# Substitutions in an antibody Fv modelled against an actinomycete C1 peptidase

Target, a C1 family peptidase from Actinomycetes (possibly a single domain): MKHDGVEDPLEEALAQLRPVILVVEVTDQFHWPNGDGIVAVPDVRATVGGYHAVTCVGAANHPVHGRLLLIKNSWGTEWGLGGYCWLPVDYLEGFAVQAAIIDVVSES

Starting Fv: VH: EVQLQQSGTVLARPGASVKMSCEASGYTYTFYVMHWVKQRPGQGLEWIGAIYSLNDYTSYIQKFKGKAKLTAVTSTTSVYMELSSLTNEDSAVYYCTLGVFPTGDTYWGQGTLVTVSA VL: EIVLTQSPVTLSVTPGDSVSLSCRASRDVDNYLHWFQQTSHESPRLLIKYASTLASGIPSRFSGSGSGTDFTLSINSVETEDFGMYFCQQSNAKPYTFGGGTKLEIK

Predicted complex (target, then binder):
């Protein structure tokens, strides 16, 4: 799986197999990923949403949907792809109120 | 090049079980979803379910819950499907398919013919 | 579950003809509609992914169009190897479903 096209600090963490914690706004689209596990990016903010922390564990390029982040969620295995989804980077731009929280390994 | 190799033709009696395999070669990504599809002669294609590589979670359509069981071999791209309590309605060709990111392409095995007869 | 209705059921043509095959979904599937070809007892192969994107290695005489509920597969100048079954499949909702197929046969 190719890991690029994401913000440099996030890409570095993923390349080192370090998961990244993201805080995102929950939308109807996030609640209901499609059959392929892809979350649609809403055109407009339709409702008051809550915030939810999820774990980004990978990324990939999709030939139609662009850069996608592989997200591990905590809502059970019936959600998405066995508890995972593909979240477009564009979703973060519109619906990540607290932008990516990155665990960084400090070296002395 | 990705290739899916399935196990050979099965002849079985009603009430028996069969276990068939699917192995992908030329594919080394850790994340994959292996799907299984049924095709009876003269009929269309029917999705059975899938197994997810990251946690071996399985999802089936209702019709196949209790009928089909998908398992995977840890750290490989080998997947098995077991069909239990066979009836004539289970006589079909069964395909495995591999859905892949980053290309969005799907790859199909050659199919396993299952024939159930008294 | 989402029902995919393909038409026509059978299409008889001569090599060189151009044809269009229809797939209609019972609910909106956005662009999560794919086309497969199955010739003579072989496994299906992907032709078109996501309504209109040509799959790897597929000749450019194949093209797809549509979104939402109405989709078309077009074959420009049918060749002898194109005869067989064509299926649409949606991946917008589980369970994945397939259309009943269109048989393309030589006249």
């Amino acid at each position: 799986m190719k890991h690029d096209g994401v913000e440099d600090p996030l890409e570095e963490a993923l390349a080192q197999l370090r998961p990244v914690i993201l805080v995102v706004e929950v939308t109807d689209q996030f609640h209901w990923p499609n059959g392929d596990g892809i979350v649609a990016v809403p055109d407009v903010r339709a409702t008051v949403g809550g915030y939810h922390a999820v774990t980004c564990v990978g990324a990939a390029n999709h030939p139609v949907h662009g850069r996608l982040l592989l997200i591990k969620n905590s809502w059970g295995t019936e959600w998405g792809l066995g508890g995972y989804c593909w979240l477009p980077v564009d979703y973060l731009e519109g619906f990540a109120v607290q932008a990516a929280i990155i665990d960084v390994v400090s070296e002395s | 090049e990705v290739q899916l190799q399935q196990s050979g033709t099965v002849l079985a009696r009603p009430g028996a079980s069969v276990k068939m395999s699917c192995e992908a070669s030329g594919y080394t990504y850790t994340f994959y979803v292996m799907h299984w599809v049924k095709q009876r002669p003269g009929q269309g294609l029917e999705w059975i379910g899938a197994i997810y590589s990251l946690n071996d979670y399985t999802s089936y359509i209702q019709k196949f819950k209790g009928k089909a069981k998908l398992t995977a071999v840890t750290s490989t791209t080998s997947v098995y499907m077991e069909l239990s309590s066979l009836t004539n309605e289970d006589s079909a060709v069964y395909y495995c398919t591999l859905g892949v990111f980053p290309t969005g392409d799907t790859y199909w095995g050659q199919g396993t013919l299952v024939t159930v007869s008294a | 579950e989402i029902v995919l209705t393909q038409s026509p059921v059978t299409l008889s043509v001569t090599p060189g003809d151009s044809v269009s095959l229809s797939c209609r979904a019972s609910r909106d599937v956005d662009n999560y509609l794919h086309w497969f070809q199955q010739t003579s007892h072989e496994s299906p192969r992907l032709l078109i992914k996501y309504a209109s994107t040509l799959a790897s290695g597929i000749p450019s005489r194949f093209s797809g169009s549509g979104s939402g509920t109405d989709f078309t597969l077009s074959i420009n100048s049918v060749e002898t190897e194109d005869f067989g079954m064509y299926f649409c499949q949606q991946s917008n909702a589980k369970p994945y479903t397939f259309g009943g197929g269109t048989k393309l046969e030589i006249k």

The site combined strands bearing target A60, L68, L70, Y84 and W86 with loops around N34–D36, H62–H65 and T77–G82. VH mainly faced the strands and the last loop, and VL the first two loops. All structures and binding outcomes here were computed, not measured.

Numbering is sequential along each chain. Antibody residues carry VH or VL, and unprefixed residues belong to the target. Each mutant was compared with the parent, the best design up to that point.

## VL H34K/K94H

VL H34 grazed D36, while VL K94 lay against G35 and hydrogen-bonded to the G80 backbone. The mutant was predicted to bind worse. No reliable complex emerged, although histidine may have been too short to reach G80.

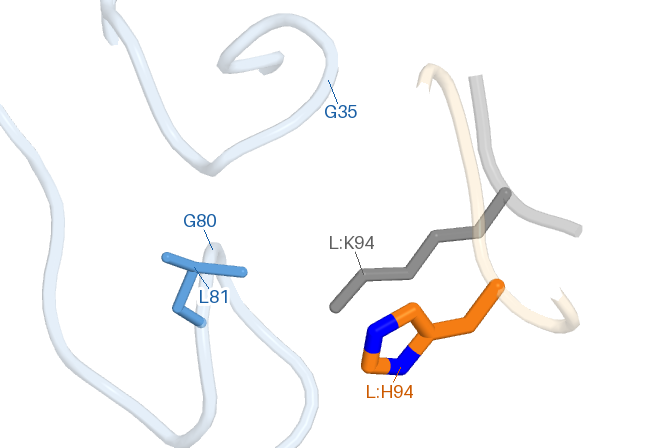
VL K94H near G35, G80 and L81, with the old side chain gray, the new one orange and target residues blue. The close-ups each come from a single predicted structure, whose polar contacts are dashed; the text goes by what most predictions agree on, which may be fewer bonds.

## VH Y29F/Y52W

VH Y29 had no consistent target contact, and VH Y52 rested on L81. Predicted binding was worse. The Fv could not be placed with confidence, leaving the cause unresolved.

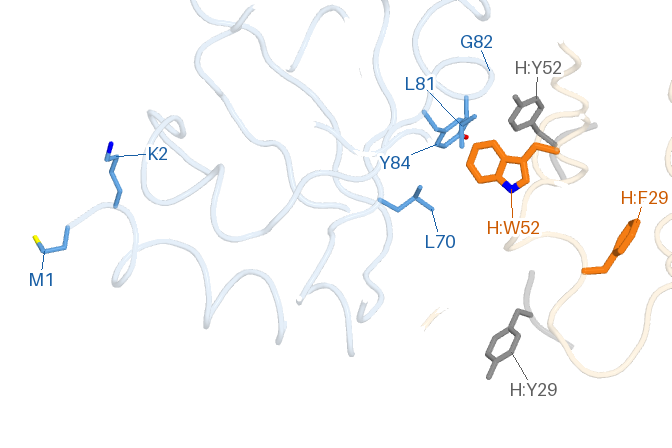
VH Y29F/Y52W with L70, L81, G82 and Y84.

## VH Y29W and VL K94P

VH Y29 made no lasting contact, whereas VL K94 engaged G35 and G80. This pair was predicted to bind worse, without a dependable pose. Proline cannot donate lysine's hydrogen bond, which may have contributed.

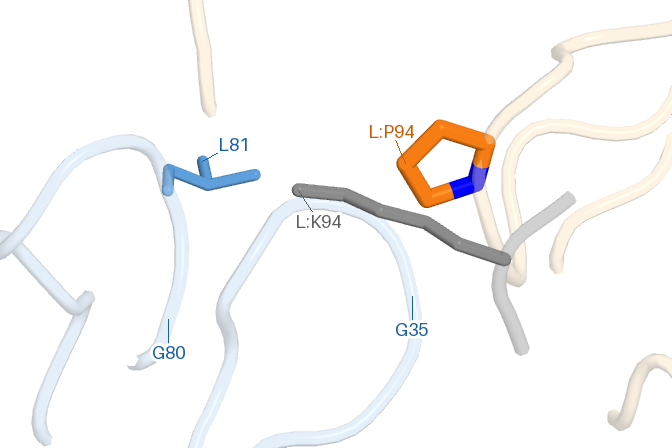
VL K94P near G35, G80 and L81.

## VH Y52W/F101L

VH Y52 contacted L81, and VH F101 lay on W86. The mutant was predicted to bind better and became the parent. VH W52 stayed on L81, while VH L101 touched both W86 and D36. A broader ring and a more flexible hydrophobe may have fitted more closely, though their effects were not separated.

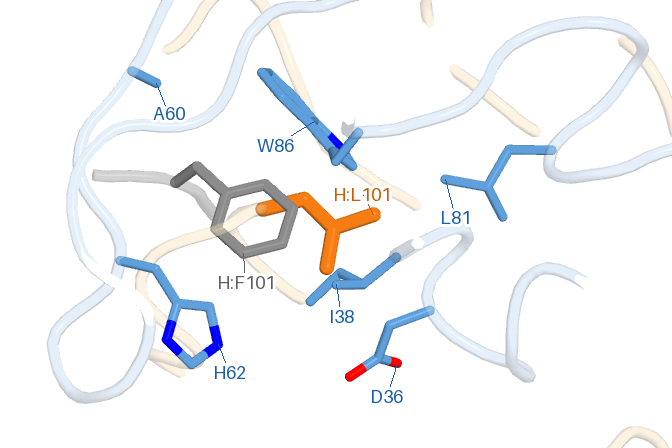
VH F101L with D36, H62 and W86.

## VH F31L and VL K94R

VH F31 packed against L70 and W86, and VL K94 now only brushed G35 and G80. Predicted binding was essentially unchanged, so the parent was kept. VH L31 retained both partners, VL R94 hydrogen-bonded to both glycine backbones, and VL T53 reached P63. Each replacement apparently preserved the chemistry that mattered.

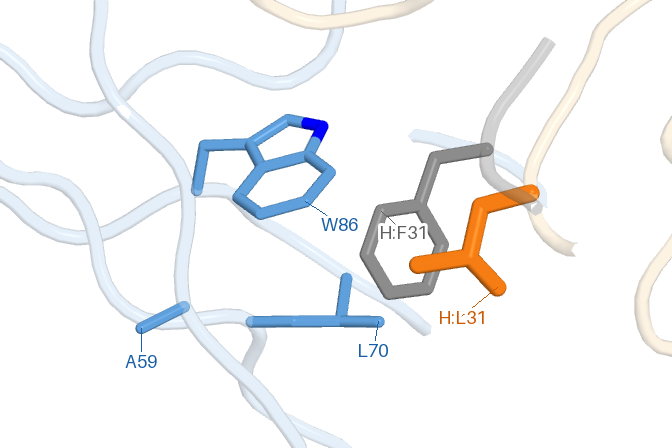
VH F31L with A59, L70 and W86.

## VH P102L and VL K94Y

VH P102 nestled against A60, L68 and W86, and VL K94 skimmed G35 and G80. The mutant was predicted to bind far worse. No credible pose was found, and added bulk at either position could have been responsible.

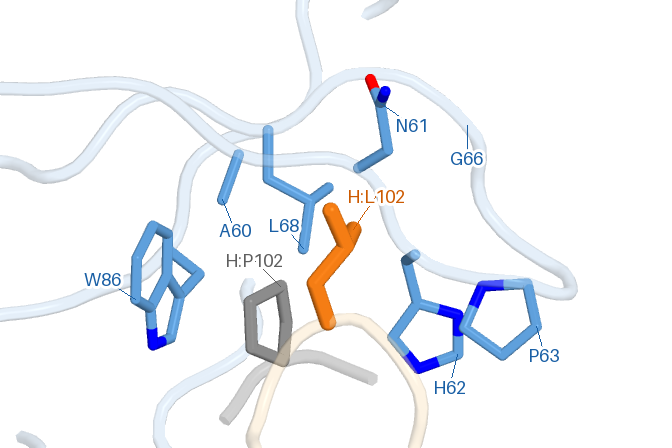
VH P102L, superposed on the parent's pose, near A60, L68 and W86.

## VH P102D and VL S91Y/N92V

VH P102 contacted A60, L68 and W86. VL S91 hydrogen-bonded to D36 and VL N92 to N34, and their backbones paired with D36 and G35. Predicted binding was far worse, with no reliable geometry. Larger or branched side chains may have disturbed this close pairing, but VH D102 could also have contributed.

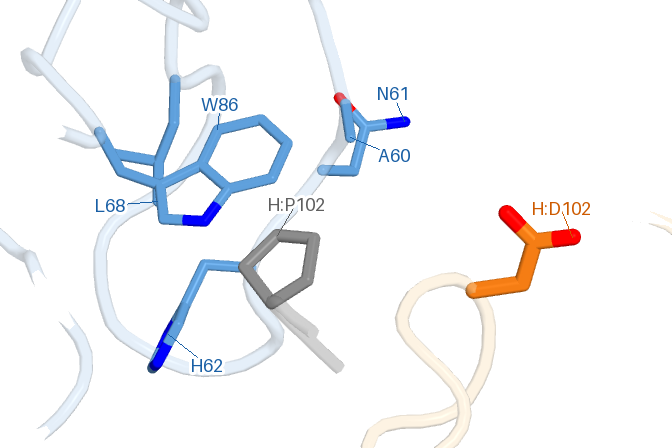
VH P102D, superposed on the parent's pose, near A60, L68 and W86.

## VH F31Y/L54I and VL D30S

VH F31 lay on L70 and W86, VH L54 lay on Y84, and VL D30 had no regular partner. The combination was predicted to bind better and was carried forward. VH Y31 and VH I54 kept the same partners and VL S30 found none, so the contacts did not explain the gain.

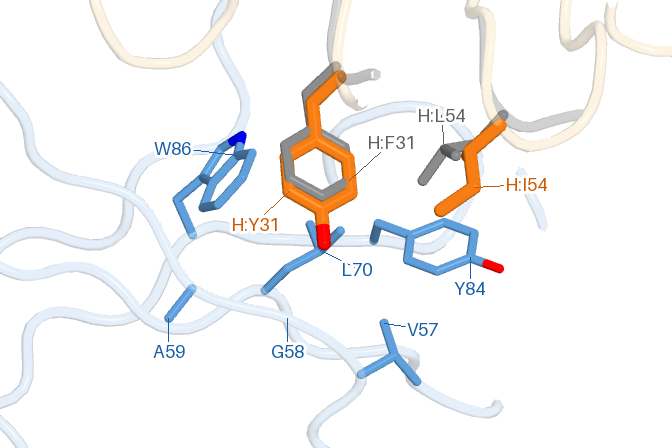
VH F31Y/L54I with L70, Y84 and W86.

## VH Y57S/T103D and VL N92T

VH Y57 covered T77 and G82 and hydrogen-bonded to E78. VH T103 grazed N61 and P63, while VL N92 bonded to N34 and G35. The mutant was predicted to bind far worse, and its placement was uncertain. Lost aromatic packing, the new charge or the missing amide could each have mattered.

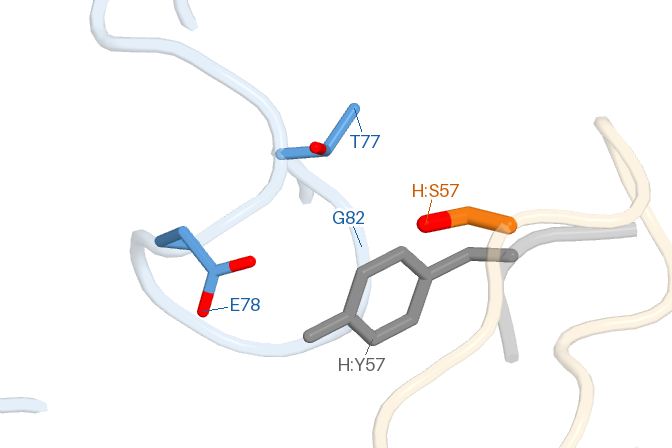
VH Y57S near T77, E78 and G82.

## VL K94L

VL K94 donated a hydrogen bond to the G80 backbone. Leucine was predicted to bind worse. It only brushed G35, and new bonds from VL Y32 to N34 and VL Y50 to D36 did not compensate. The exposed backbone probably favored a long side chain ending in a donor, consistent with the tolerance of arginine.

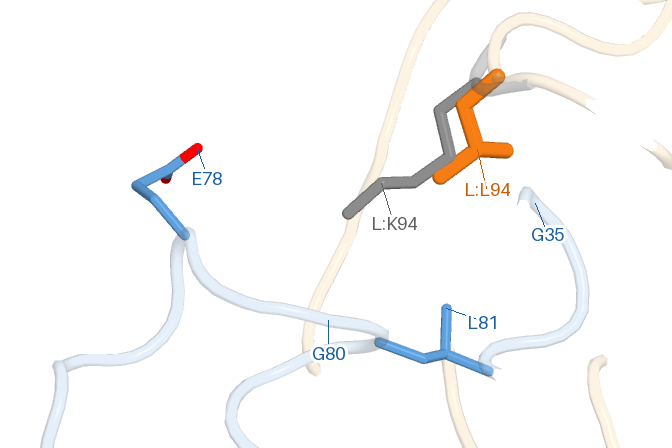
VL K94L near G35, G80 and L81.

## VH Y57F

VH Y57 packed on T77 and G82, with a hydrogen bond to E78. The mutant was predicted to bind about as well as the parent and was not retained. VH F57 packed against all three residues, although VL S91 lost a backbone bond to G35. The hydroxyl appeared dispensable.

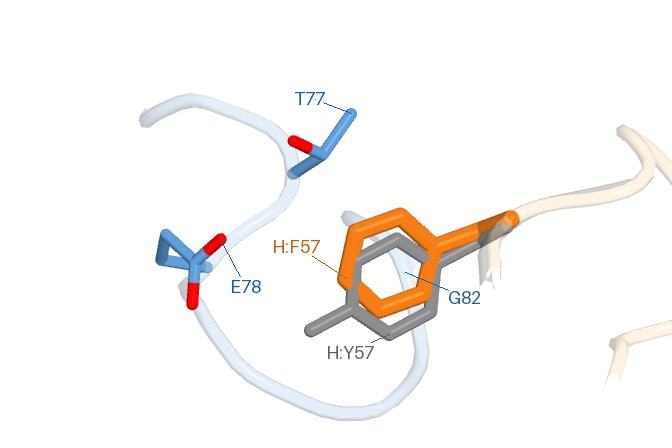
VH Y57F with T77, E78 and G82.

## VL Y50W/N92Y

VL Y50 rested on H62 and P63, and VL N92 hydrogen-bonded to N34 and G35. Together, these substitutions were predicted to bind far worse. No trustworthy complex was obtained, perhaps because one or both larger rings crowded the target loops.

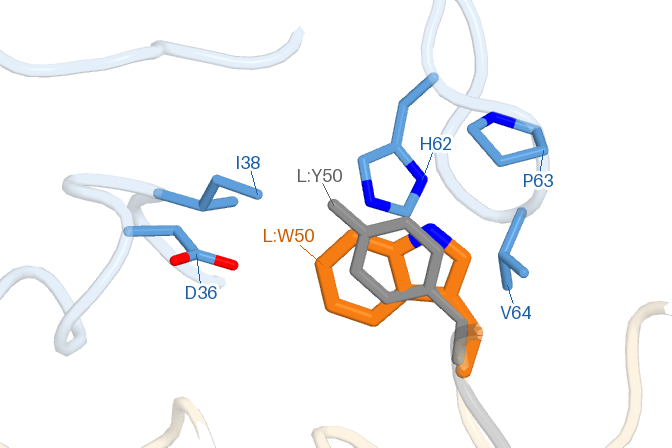
VL Y50W, superposed on the parent's pose, near H62, P63 and V64.

## VH Y31I/V33I/I54N

VH Y31 contacted L70 and W86, VH V33 grazed L81, and VH I54 lay on Y84. Predicted binding was far worse. VH I31 left its partners for Y84, which VH N54 also touched, and VH I33 pressed on L81. The bonds from VL S91 to G35 and VL N92 to N34 disappeared. Poorer coverage of the hydrophobic strands was a plausible cause.

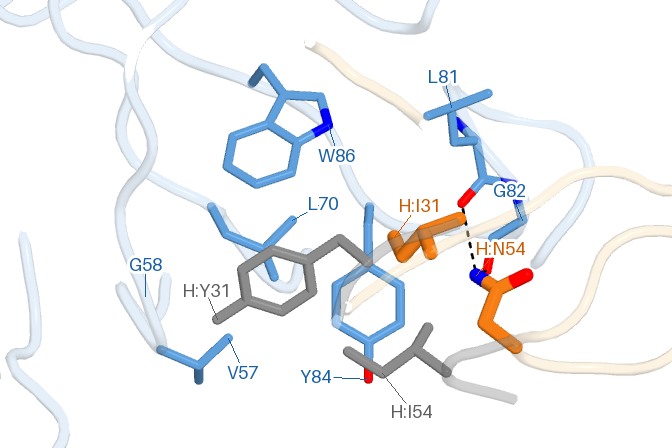
VH Y31I/I54N with L70, Y84 and W86.

## VH P102E and VL Y32E

VH P102 contacted A60, L68 and W86. VL Y32 packed against N34, I38 and H65, hydrogen-bonding to the last. The mutant was predicted to bind better and replaced the parent. VH E102 touched only A60, and VL E32 packed against and hydrogen-bonded to N34. Contacts from VH Y57 to T77, VH L101 to D36 and VL Y50 to P63 lapsed, but VH Y31 gained A60 and VH I54 gained L70 and L81. The benefit may have come from this reseating on the hydrophobic patch.

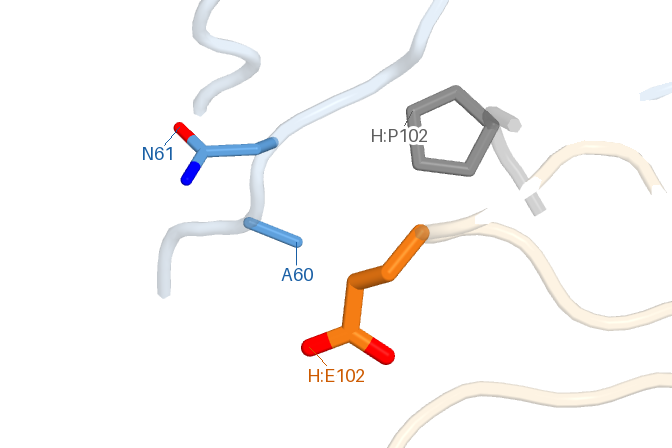
VH P102E near A60 and N61, with the parent superposed on the mutant's pose.

## VH Y57P and VL Y96N

VH Y57 lay on L81 and G82, while VL Y96 covered G35 and hydrogen-bonded to its backbone and to D36. This mutant was predicted to bind worse. VH P57 touched G82 and Y84, and VL N96 lost both bonds. VH W52 gained L70 and W86, and VH K65 formed a salt bridge with E78, but VH I54 and VH N55 released L81. Shorter side chains probably held both loops less well.

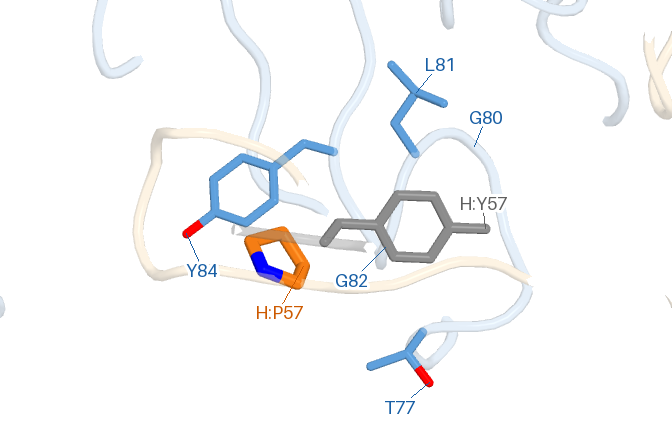
VH Y57P with L81, G82 and Y84.

## VH I54Y/E102K and VL Y96R

VH I54 contacted L70, L81 and Y84, VH E102 touched A60, and VL Y96 bonded to G35 and D36. The prediction was for worse binding. VH Y54 lost L81, VH K102 merely skimmed N61–P63, and VH N55 left L81 and Y84. A salt bridge from VL R96 to D36 and extra packing by VH W52 apparently failed to offset those losses.

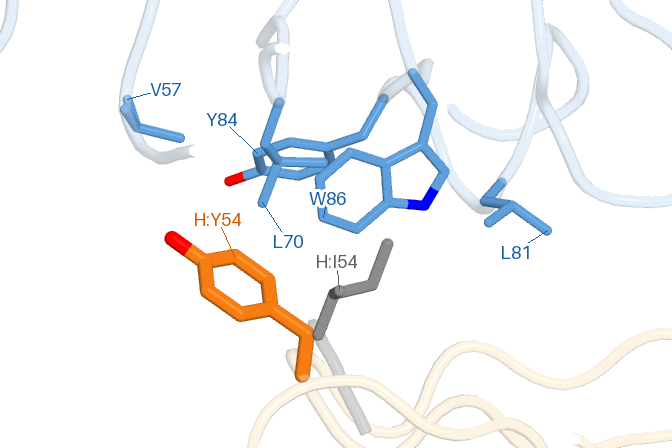
VH I54Y with L70, L81 and Y84.

## VL Y50F/A93P

VL Y50 packed on H62 and V64 and hydrogen-bonded to H62, whereas VL A93 grazed G35. The pair was predicted to bind worse. VL F50 kept the packing without the bond, and VL P93 still only grazed G35. Despite scattered gains elsewhere, VH I54 lost L70 and L81, and VH N55 lost its L81 bond. Either the missing hydroxyl or a stiffer loop might have shifted the Fv.

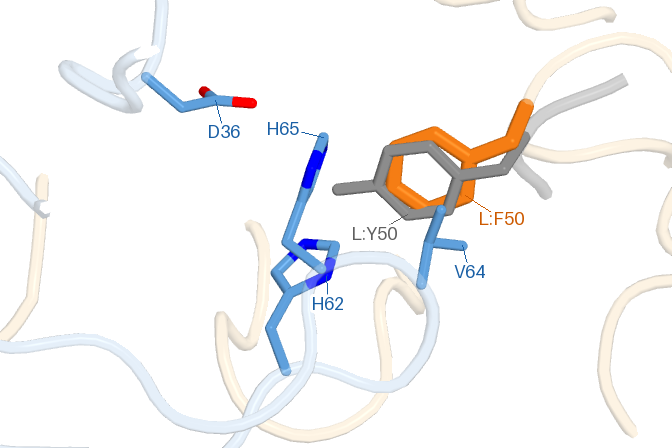
VL Y50F with H62, V64 and H65.

## VH V33S

VH V33 had no persistent target contact in this parent. Serine was predicted to bind better and was retained. VH S33 only brushed D36, but VH W52 gained a hydrogen bond to it, while VL Y96 lost its own and VH E102 left A60. A small polar residue may have made room for the indole to reach the carboxylate.

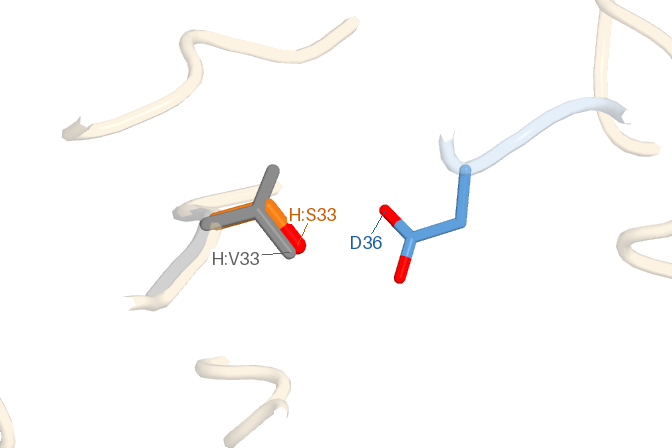
VH V33S near D36.

## The final design and the target's preferences

The best design carried VH F31Y/V33S/Y52W/L54I/F101L/P102E and VL D30S/Y32E. It had a confidently modelled interface and was predicted to bind far better than the starting Fv.

Final Fv: VH: EVQLQQSGTVLARPGASVKMSCEASGYTYTYYSMHWVKQRPGQGLEWIGAIWSINDYTSYIQKFKGKAKLTAVTSTTSVYMELSSLTNEDSAVYYCTLGVLETGDTYWGQGTLVTVSA VL: EIVLTQSPVTLSVTPGDSVSLSCRASRDVSNELHWFQQTSHESPRLLIKYASTLASGIPSRFSGSGSGTDFTLSINSVETEDFGMYFCQQSNAKPYTFGGGTKLEIK

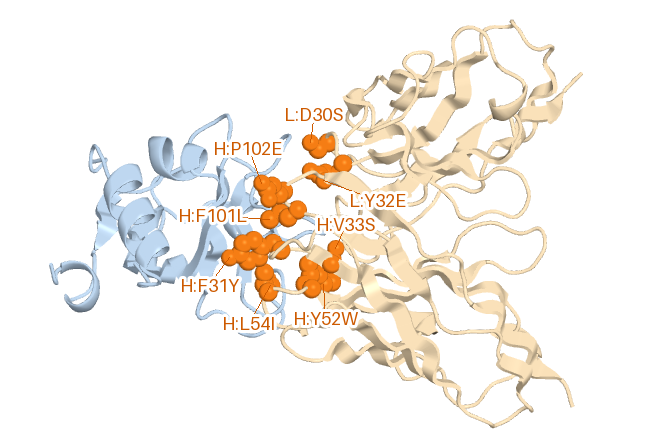
The final complex, with the target pale blue, the Fv pale orange and side chains differing from the start shown as orange spheres.

The predictions favored hydrophobic coverage of L68, L70, L81, Y84 and W86, supplied by VH Y31, VH W52, VH I54 and VH L101. Leucine also served at VH 31, as did either tyrosine or phenylalanine at VH 57, over G82. Beside D36, they favored a small polar residue at VH 33.

The loops called for hydrogen bonds: VH N55 to the L81 backbone, VL E32 to N34 and H65, VL Y50 to H62, and VL S91, VL N92 and VL Y96 to the G35 backbone. Glutamates at VL 32 and VH 102 were favored as a pair. Near G80, VL 94 suited lysine or arginine.

Leucine at VL 94 was disfavored on its own. Other warnings came only from combined substitutions: bulky or branched residues at VL 91 and VL 92, replacement of the tyrosines at VL 50 or VL 96, loss of the aromatic ring at VH 57, and asparagine or tyrosine at VH 54.